# Nanobody mutations against the regulator YvdT

The target is YvdT, a putative HTH-type transcriptional regulator from Oceanobacillus: MARISNKKELILESAYQIFKEKGLEDTRVSQIVKKAGIAQGTFYLYYNSKMDVLPDLAQQIISNYTQYLTEHGDIEAGLDANLRLAIDRIFEVNQEDRTIPSIVYAGITRSGDIDKWKVIYRPLYDLIADYLKAAKANGEIREDIHPDYYSEFVISLIESTARGLILFQHSPEEVEKYKEELSSFILNAVSWTPIKVI

The starting binder is a nanobody: QLQLVESGGGLVQPGGSLRLSCAASGFFIYFFTMAWVRQPHGKGLEYIATISFFGSEKWYSDSVKGRFTISRDNAKNTLYLQMNSLKPEDTAMYYCARLNGVGSVFEIDYKGQGTQVTVSS

Predicted structure:
Amino acid sequence: MARISNKKELILESAYQIFKEKGLEDTRVSQIVKKAGIAQGTFYLYYNSKMDVLPDLAQQIISNYTQYLTEHGDIEAGLDANLRLAIDRIFEVNQEDRTIPSIVYAGITRSGDIDKWKVIYRPLYDLIADYLKAAKANGEIREDIHPDYYSEFVISLIESTARGLILFQHSPEEVEKYKEELSSFILNAVSWTPIKVI
Amino acid sequence: QLQLVESGGGLVQPGGSLRLSCAASGFFIYFFTMAWVRQPHGKGLEYIATISFFGSEKWYSDSVKGRFTISRDNAKNTLYLQMNSLKPEDTAMYYCARLNGVGSVFEIDYKGQGTQVTVSS
Repeated sequence: MARISNKKELILESAYQIFKEKGLEDTRVSQIVKKAGIAQGTFYLYYNSKMDVLPDLAQQIISNYTQYLTEHGDIEAGLDANLRLAIDRIFEVNQEDRTIPSIVYAGITRSGDIDKWKVIYRPLYDLIADYLKAAKANGEIREDIHPDYYSEFVISLIESTARGLILFQHSPEEVEKYKEELSSFILNAVSWTPIKVI
Repeated sequence: QLQLVESGGGLVQPGGSLRLSCAASGFFIYFFTMAWVRQPHGKGLEYIATISFFGSEKWYSDSVKGRFTISRDNAKNTLYLQMNSLKPEDTAMYYCARLNGVGSVFEIDYKGQGTQVTVSS
């Protein structure tokens, strides 16, 4: 018989399962606490609402991107290689678990604690900014690139594209095409390649 | 498609060590309590170790406590079991399992194909 007694972990695991089954809007605190085997009052010792659970779930997801890129990335391999790794990982995570885009998006937009959102994303933004800084120092990209701003643009584009692919149920071939086009879009935006006028 | 694929089993002498790995695909382990269970030949399943999804809480059966260590690497989507001071009674098929809870009690939701561990002189 397996037992877990950490109340916060029971709440988080139970919330994830109920969100997956019913969606965020149709989830109630009573369902979470019933699944977790705790009193409703115990939930409120940790969280003020079901929405306040989302940043802690989102932190698991976003910290996993950062850990993966730290372990498999190589700043010496150049911007192209590291960008493709980030795109591949974020798309993979969102494609394999369709609950993830909802948790991350709602976690970011949940207005209770903007400072928590900043803490969640900062390591990932800093990592992407370091790739851009190295590329800038090596002459790989334009001198006018602002790595701290562009790191946020890059991650936002990747996440928004990954979420859109879920909503519109693209085929595996279309997903690969989006990854290729997104990589090309970002690299051309920062490269010495002339700006194209249409 | 969900898969749990165990590896790292084999033949080992008493007192030896093995490290089992379990690669998950089709889902991410970081939202699940995970377990190692074992089945000696002709006997029932025995829970031997569990790890909460943050990894902050671990449980071990009395038969392995102090000798085995469960761990998880959520970035690699992999569960581990370090087995030290192995005994002949540890001989079994070892399975990686995803658990689902009702209250504080967790039951097997999905189980892999297993990896054989044999401890003999």

The site is largely helical. It includes the target's N-terminal loop, the stretch from E9 to Q17, the region around K35, and surfaces spanning L57 to H72 and R89 to I100.

All structures and outcomes here are computed rather than measured, so read every binding effect as a prediction. Numbering is sequential along each chain, not an antibody scheme. From here on, residues belong to the binder unless marked as the target's. The starting nanobody is the first running best.

## Candidate 1

Is F28H+F54L expected to increase the binder's affinity for the target?

Result: No; a decrease is expected. Position 28 in the first binding loop (CDR1) becomes more polar, and position 54 in CDR2 loses its ring. Neither this candidate nor the start can be placed reliably on the target, so contacts cannot explain the drop.

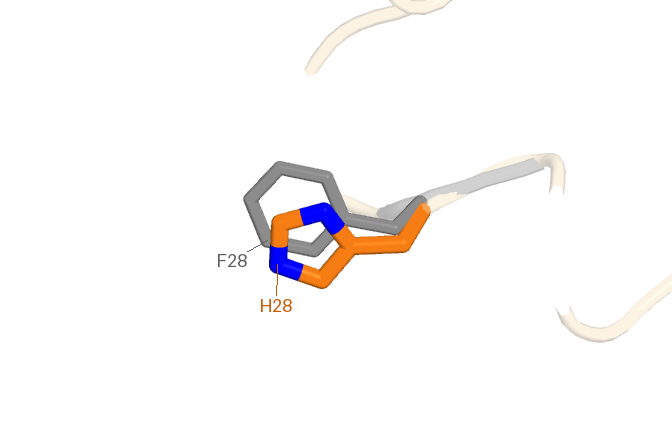
F28H, with the old side chain gray and the new one orange; target residues, blue in other close-ups, are too distant to draw. These views use one predicted model apiece and draw its polar contacts as dashes; some don't hold up in repeat predictions, and the text doesn't count them.

## Candidate 2

Say whether F54L alone is predicted to hurt or help binding.

Result: Hurts. In the starting sequence, leucine is a poorer choice than the larger, aromatic phenylalanine. With the binding geometry uncertain, the reason stays open.

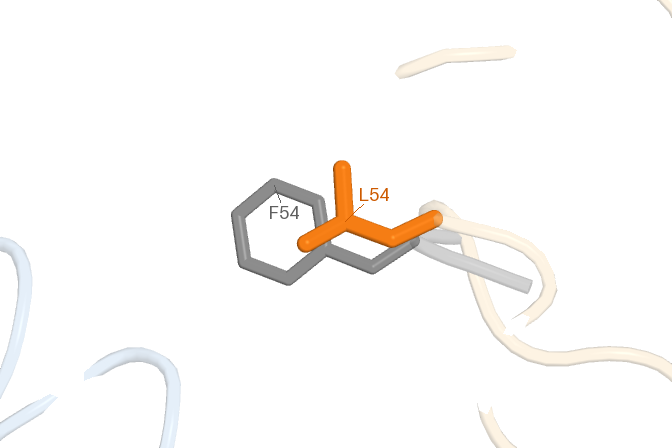
F54L, with no target residue near enough to draw.

## Candidate 3

Is G26V+F31Y likely, as modelled, to make the binder stickier toward the target?

Result: No, likely less sticky. CDR1 loses a flexible glycine and gains a hydroxyl on ring 31. There is no dependable pose, and the two effects cannot be separated.

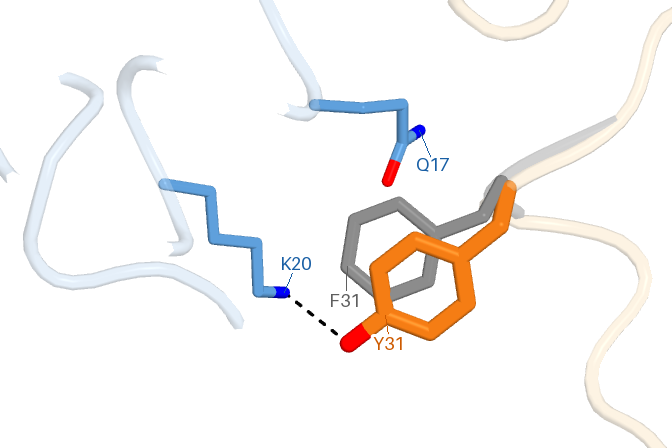
F31Y, shown with target Q17 and K20.

## Candidate 4

Is S56T+S104A predicted to be harmful or helpful to the complex?

Result: Harmful. The pair adds a methyl group in CDR2 and removes a hydroxyl in CDR3. The binder's placement remains unresolved, leaving no contacts to interpret.

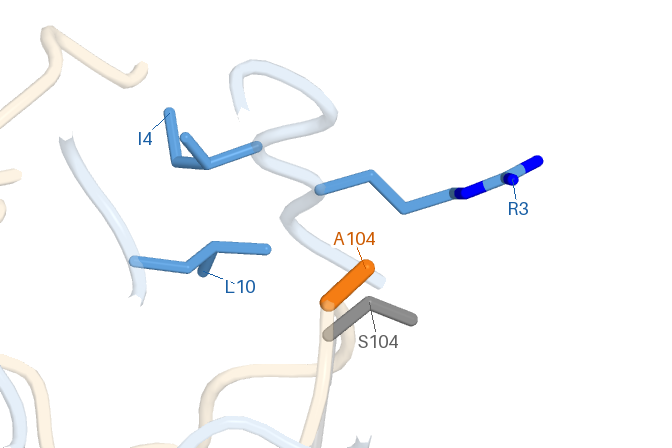
S104A, shown with target R3, I4 and L10.

## Candidate 5

True or false: with F31L+F53L, the binder is predicted to bind less well than the running best.

Result: True. Rings in CDR1 and CDR2 both become smaller, branched side chains. No trustworthy pose emerges, and this comparison cannot assign the loss to either mutation.

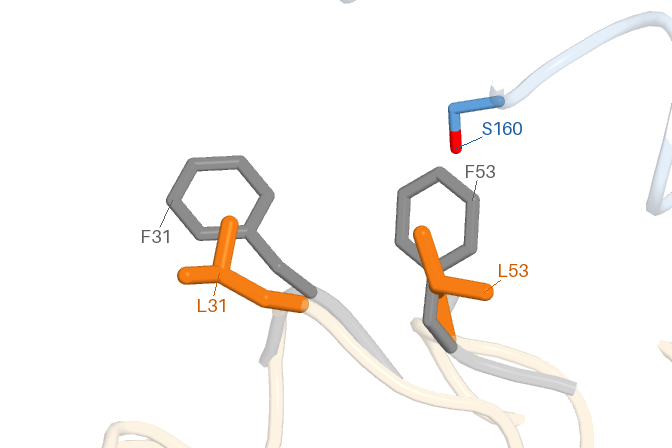
F31L+F53L, shown with target S160.

## Candidate 6

Is F28Y+F53R expected to increase affinity?

Result: No; a decrease is expected. Two hydrophobic loop positions become more polar, one gaining a hydroxyl and the other a positive charge. That may cost useful nonpolar surface, though no reliable structure confirms it. The start remains the running best.

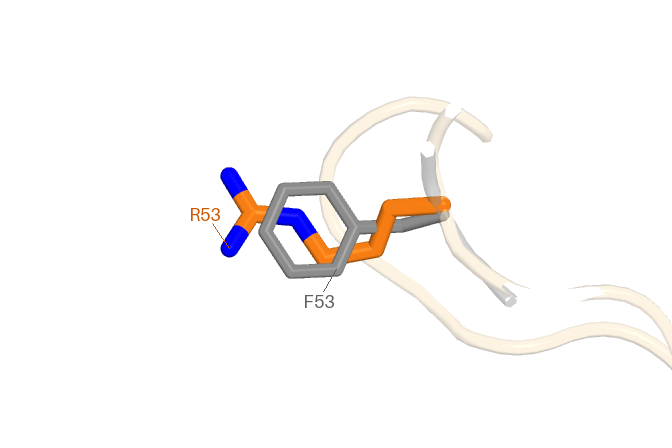
F53R, with no target residue within drawing range.

## Candidate 7

Say whether F31L alone is predicted to hurt or help binding.

Result: Helps, and this becomes the running best. The binder now takes a well-defined pose, with L31 resting against target Y16. Leucine may fit there more easily than a rigid ring. Candidate 5 differs only by F53L, which points to that mutation as its liability.

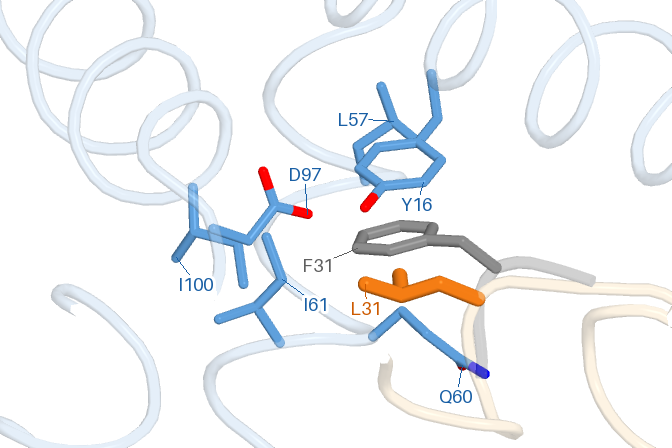
F31L among target Y16, L57, Q60, I61, D97 and I100.

## Candidate 8

Is G101V likely, as modelled, to make the binder stickier?

Result: Yes, likely stickier, and it is carried forward. G101 in CDR3 offers only a backbone hydrogen bond to target K35. Valine keeps that bond and adds packing against target L10, E13 and K35. The added burial plausibly outweighs the contact that F106 loses with target L10.

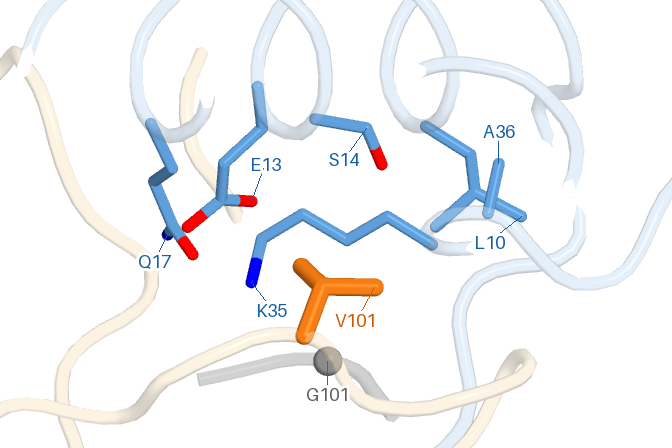
G101V among target L10, E13, S14, Q17, K35 and A36.

## Candidate 9

Is F27L+F28W predicted to be harmful or helpful to the complex?

Result: Very harmful, so the pair is dropped. In the running best, F27 only grazes target E96, while F28 lies against target V93, E96 and I100. With the mutations, the pose becomes uncertain. Tryptophan may be too bulky for that patch, although F27L could also disturb CDR1.

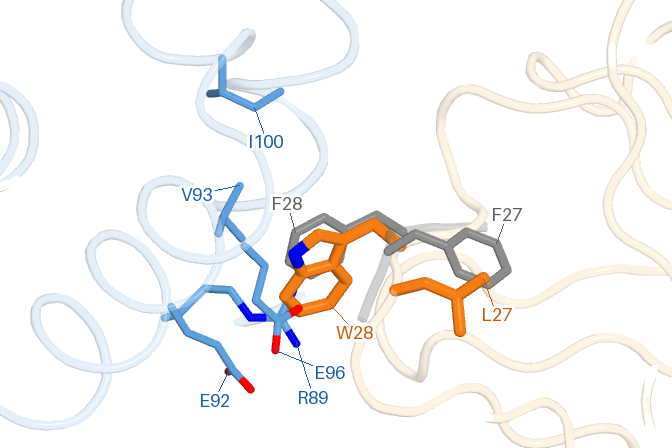
F27L+F28W, shown with target R89, E92, V93, E96 and I100.

## Candidate 10

True or false: with F53R, the binder is predicted to bind less well than the running best.

Result: True, far less well. F53 nestles among target L12, E13, L57 and Q60, and its backbone hydrogen-bonds to that glutamine. With arginine, no reliable placement remains. Despite the nearby glutamate, this partly leucine-lined patch appears to prefer a nonpolar ring, so F53 stays.

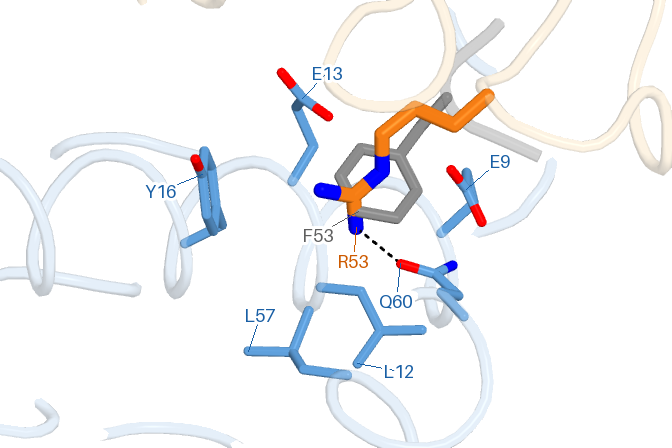
F53R among target E9, L12, E13, Y16, L57 and Q60.

## Candidate 11

Is E57L+F106V expected to increase affinity?

Result: No; a large decrease is expected, and neither mutation is kept. E57 in CDR2 hydrogen-bonds to the backbone of target S5 and N6 and to that serine's side chain, while F106 in CDR3 leans on target I4. Leucine cannot make those bonds, and valine has less reach than phenylalanine. Either could explain why the candidate lacks a settled pose.

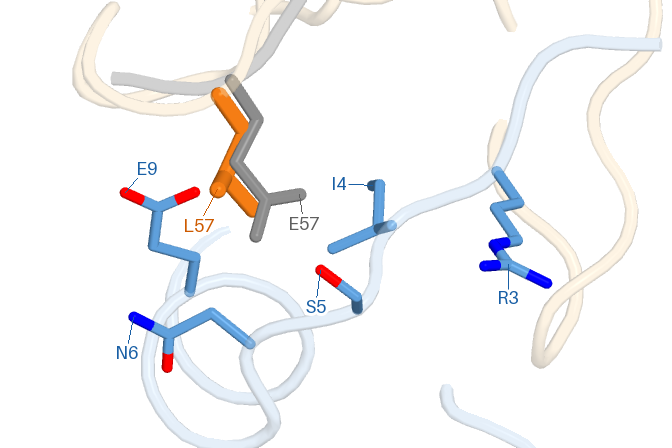
E57L, shown with target R3, I4, S5, N6 and E9.

## Candidate 12

Say whether G26N+F54W is predicted to hurt or help binding.

Result: Hurts, leaving the running best unchanged. Position 26 only brushes target E96 before and after. F54 packs against target E9, L12 and Q60, whereas W54 covers target K8, E9 and L12 and hydrogen-bonds to target E9 and Q60. F28 and Y30 gain contacts, while F53 trades packing against target L12 for a bond to target E9. The contacts do not clearly explain the loss, though the larger ring may displace its neighbour.

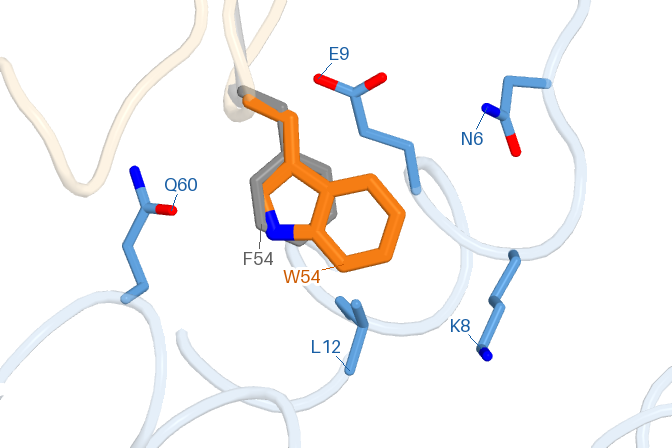
F54W among target N6, K8, E9, L12 and Q60.

## Candidate 13

Is V102D+V105T likely, as modelled, to make the binder stickier?

Result: Yes, likely stickier, and both join the running best. Before and after, position 102 only skims target K35, and position 105 makes no lasting contact. Polar residues may suit these peripheral CDR3 positions, and aspartate may feel the lysine's positive charge. Elsewhere, F53 gains a backbone bond to target E9 but leaves target L12, and F106 replaces V101 against target L10. Neither mutation can be credited alone.

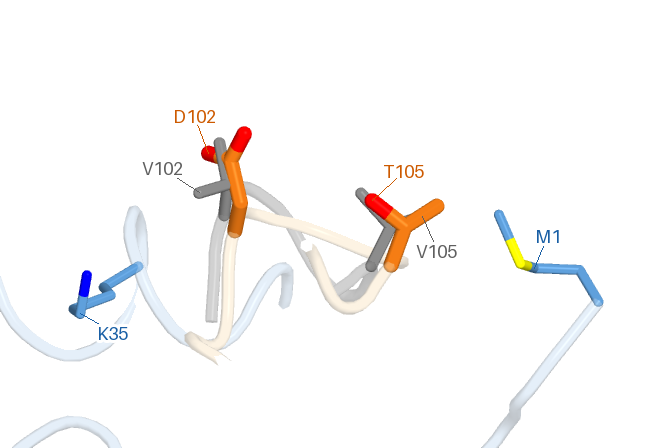
V102D+V105T, shown with target M1 and K35.

## Candidate 14

Is S52L predicted to be harmful or helpful to the complex?

Result: Very harmful, so serine stays. S52 in CDR2 sits against target I4 and hydrogen-bonds to target E9. Leucine removes the hydroxyl and probably overfills the space, and the binder no longer has a convincing pose.

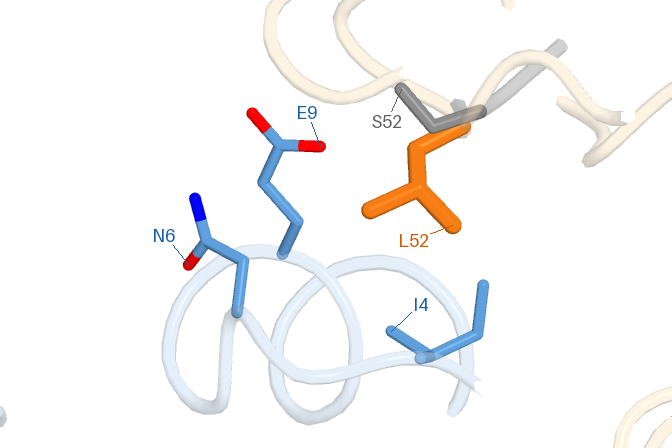
S52L, shown with target I4, N6 and E9.

## Candidate 15

True or false: with T33K+F54D, the binder is predicted to bind less well than the running best.

Result: True, by a wide margin, and the pair is discarded. T33 in CDR1 holds target E13 through backbone and side-chain hydrogen bonds, while F54 lies on target E9, L12 and Q60. The candidate cannot be placed with confidence. Lysine may be too long despite its complementary charge, and aspartate would put a negative charge beside target E9.

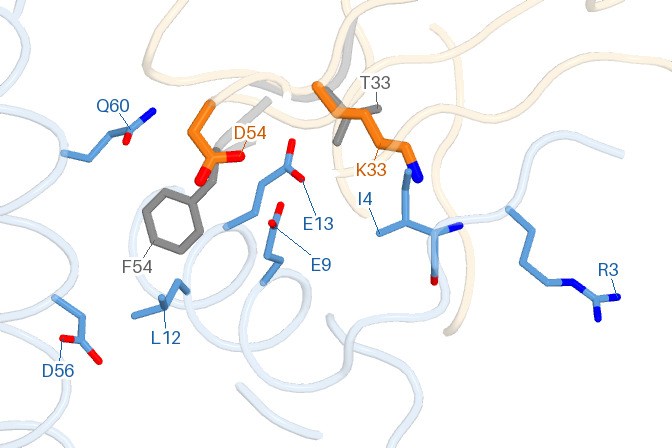
T33K+F54D, shown with target residues including E9, L12, E13, D56 and Q60.

## Candidate 16

Is F54L+V101P expected to increase affinity?

Result: Yes, a large increase is expected, making this the running best. L54 retains phenylalanine's contacts with target E9, L12 and Q60. P101 keeps valine's contact with target E13 and backbone bond to target K35, and now packs against that lysine too. G103 gains a backbone-to-backbone bond with target G37, T105 reaches target M1, and F53 regains target L12, although F32 leaves target Y16.

Proline may hold CDR3 in a favorable shape. F54L alone fares poorly in candidate 2, which hints that V101P drives the gain, but the background differs and neither is isolated here.

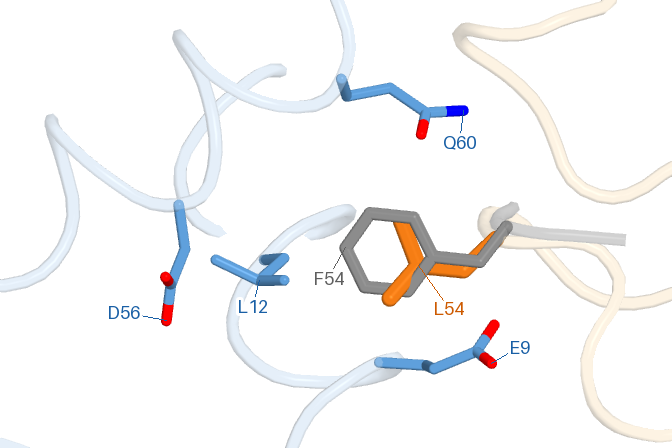
F54L among target E9, L12, D56 and Q60.

## Candidate 17

Say whether F28Y+T33S is predicted to hurt or help binding.

Result: Hurts greatly, and neither is kept. Y28 stays against target R89, V93 and E96 and gains a hydrogen bond to the last, but loses target E92. S33 preserves threonine's bonds to target E13. Y30 and A75 gain contacts, while F53 loses its backbone bond to target Q60 and T105 leaves target M1. These modest shifts do not readily explain so large a drop; burying a hydroxyl or losing threonine's methyl group may contribute.

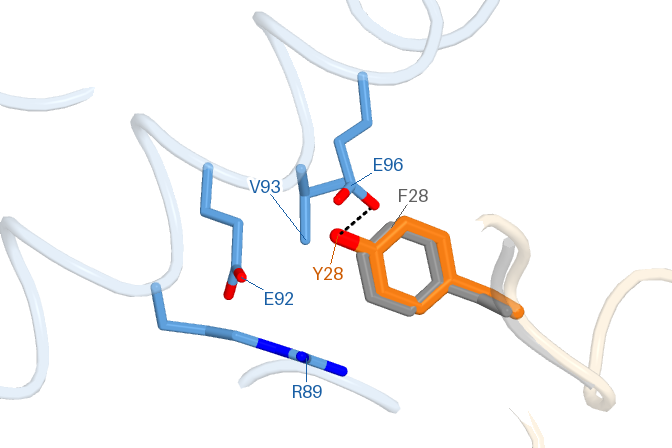
F28Y, shown with target R89, E92, V93 and E96.

## What this target wants

The overall best is candidate 16, predicted to bind far better than the start. Relative to that sequence, it carries F31L+F54L+G101P+V102D+V105T: QLQLVESGGGLVQPGGSLRLSCAASGFFIYLFTMAWVRQPHGKGLEYIATISFLGSEKWYSDSVKGRFTISRDNAKNTLYLQMNSLKPEDTAMYYCARLNPDGSTFEIDYKGQGTQVTVSS

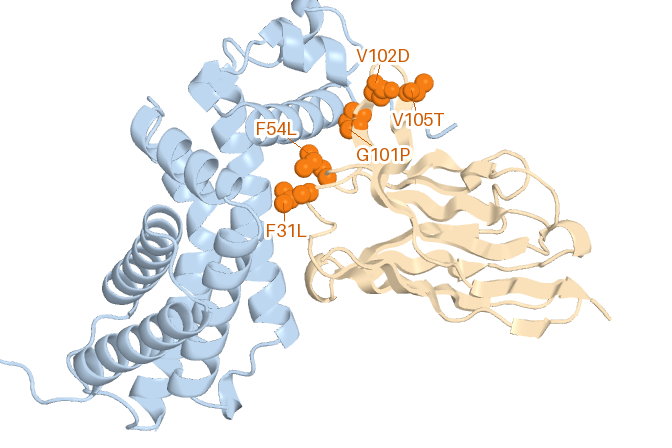
The whole final complex, with the target pale blue, the binder pale orange and side chains that differ from the start as orange spheres.

The predictions favor nonpolar side chains of the appropriate size along the helices: F28 against target V93 and its neighbours, L31 against target Y16, and F53 against target L12 and L57. Position 54 accommodates phenylalanine or, alongside P101, leucine.

They also favor retaining the polar anchors: T33 for target E13, S52 for target E9, and E57 for the target's N-terminal backbone. In CDR3, the preferred combination has proline at 101 beside target K35, polar residues at 102 and 105, and F106 against target A2, I4 and L10.

The predictions argue against leucine at 52 and against leucine or arginine at 53. On the less certain evidence of paired mutations, they also discourage tryptophan or aspartate at 54 and replacing F28, T33, E57 or F106, even when a substitution adds a hydrogen bond.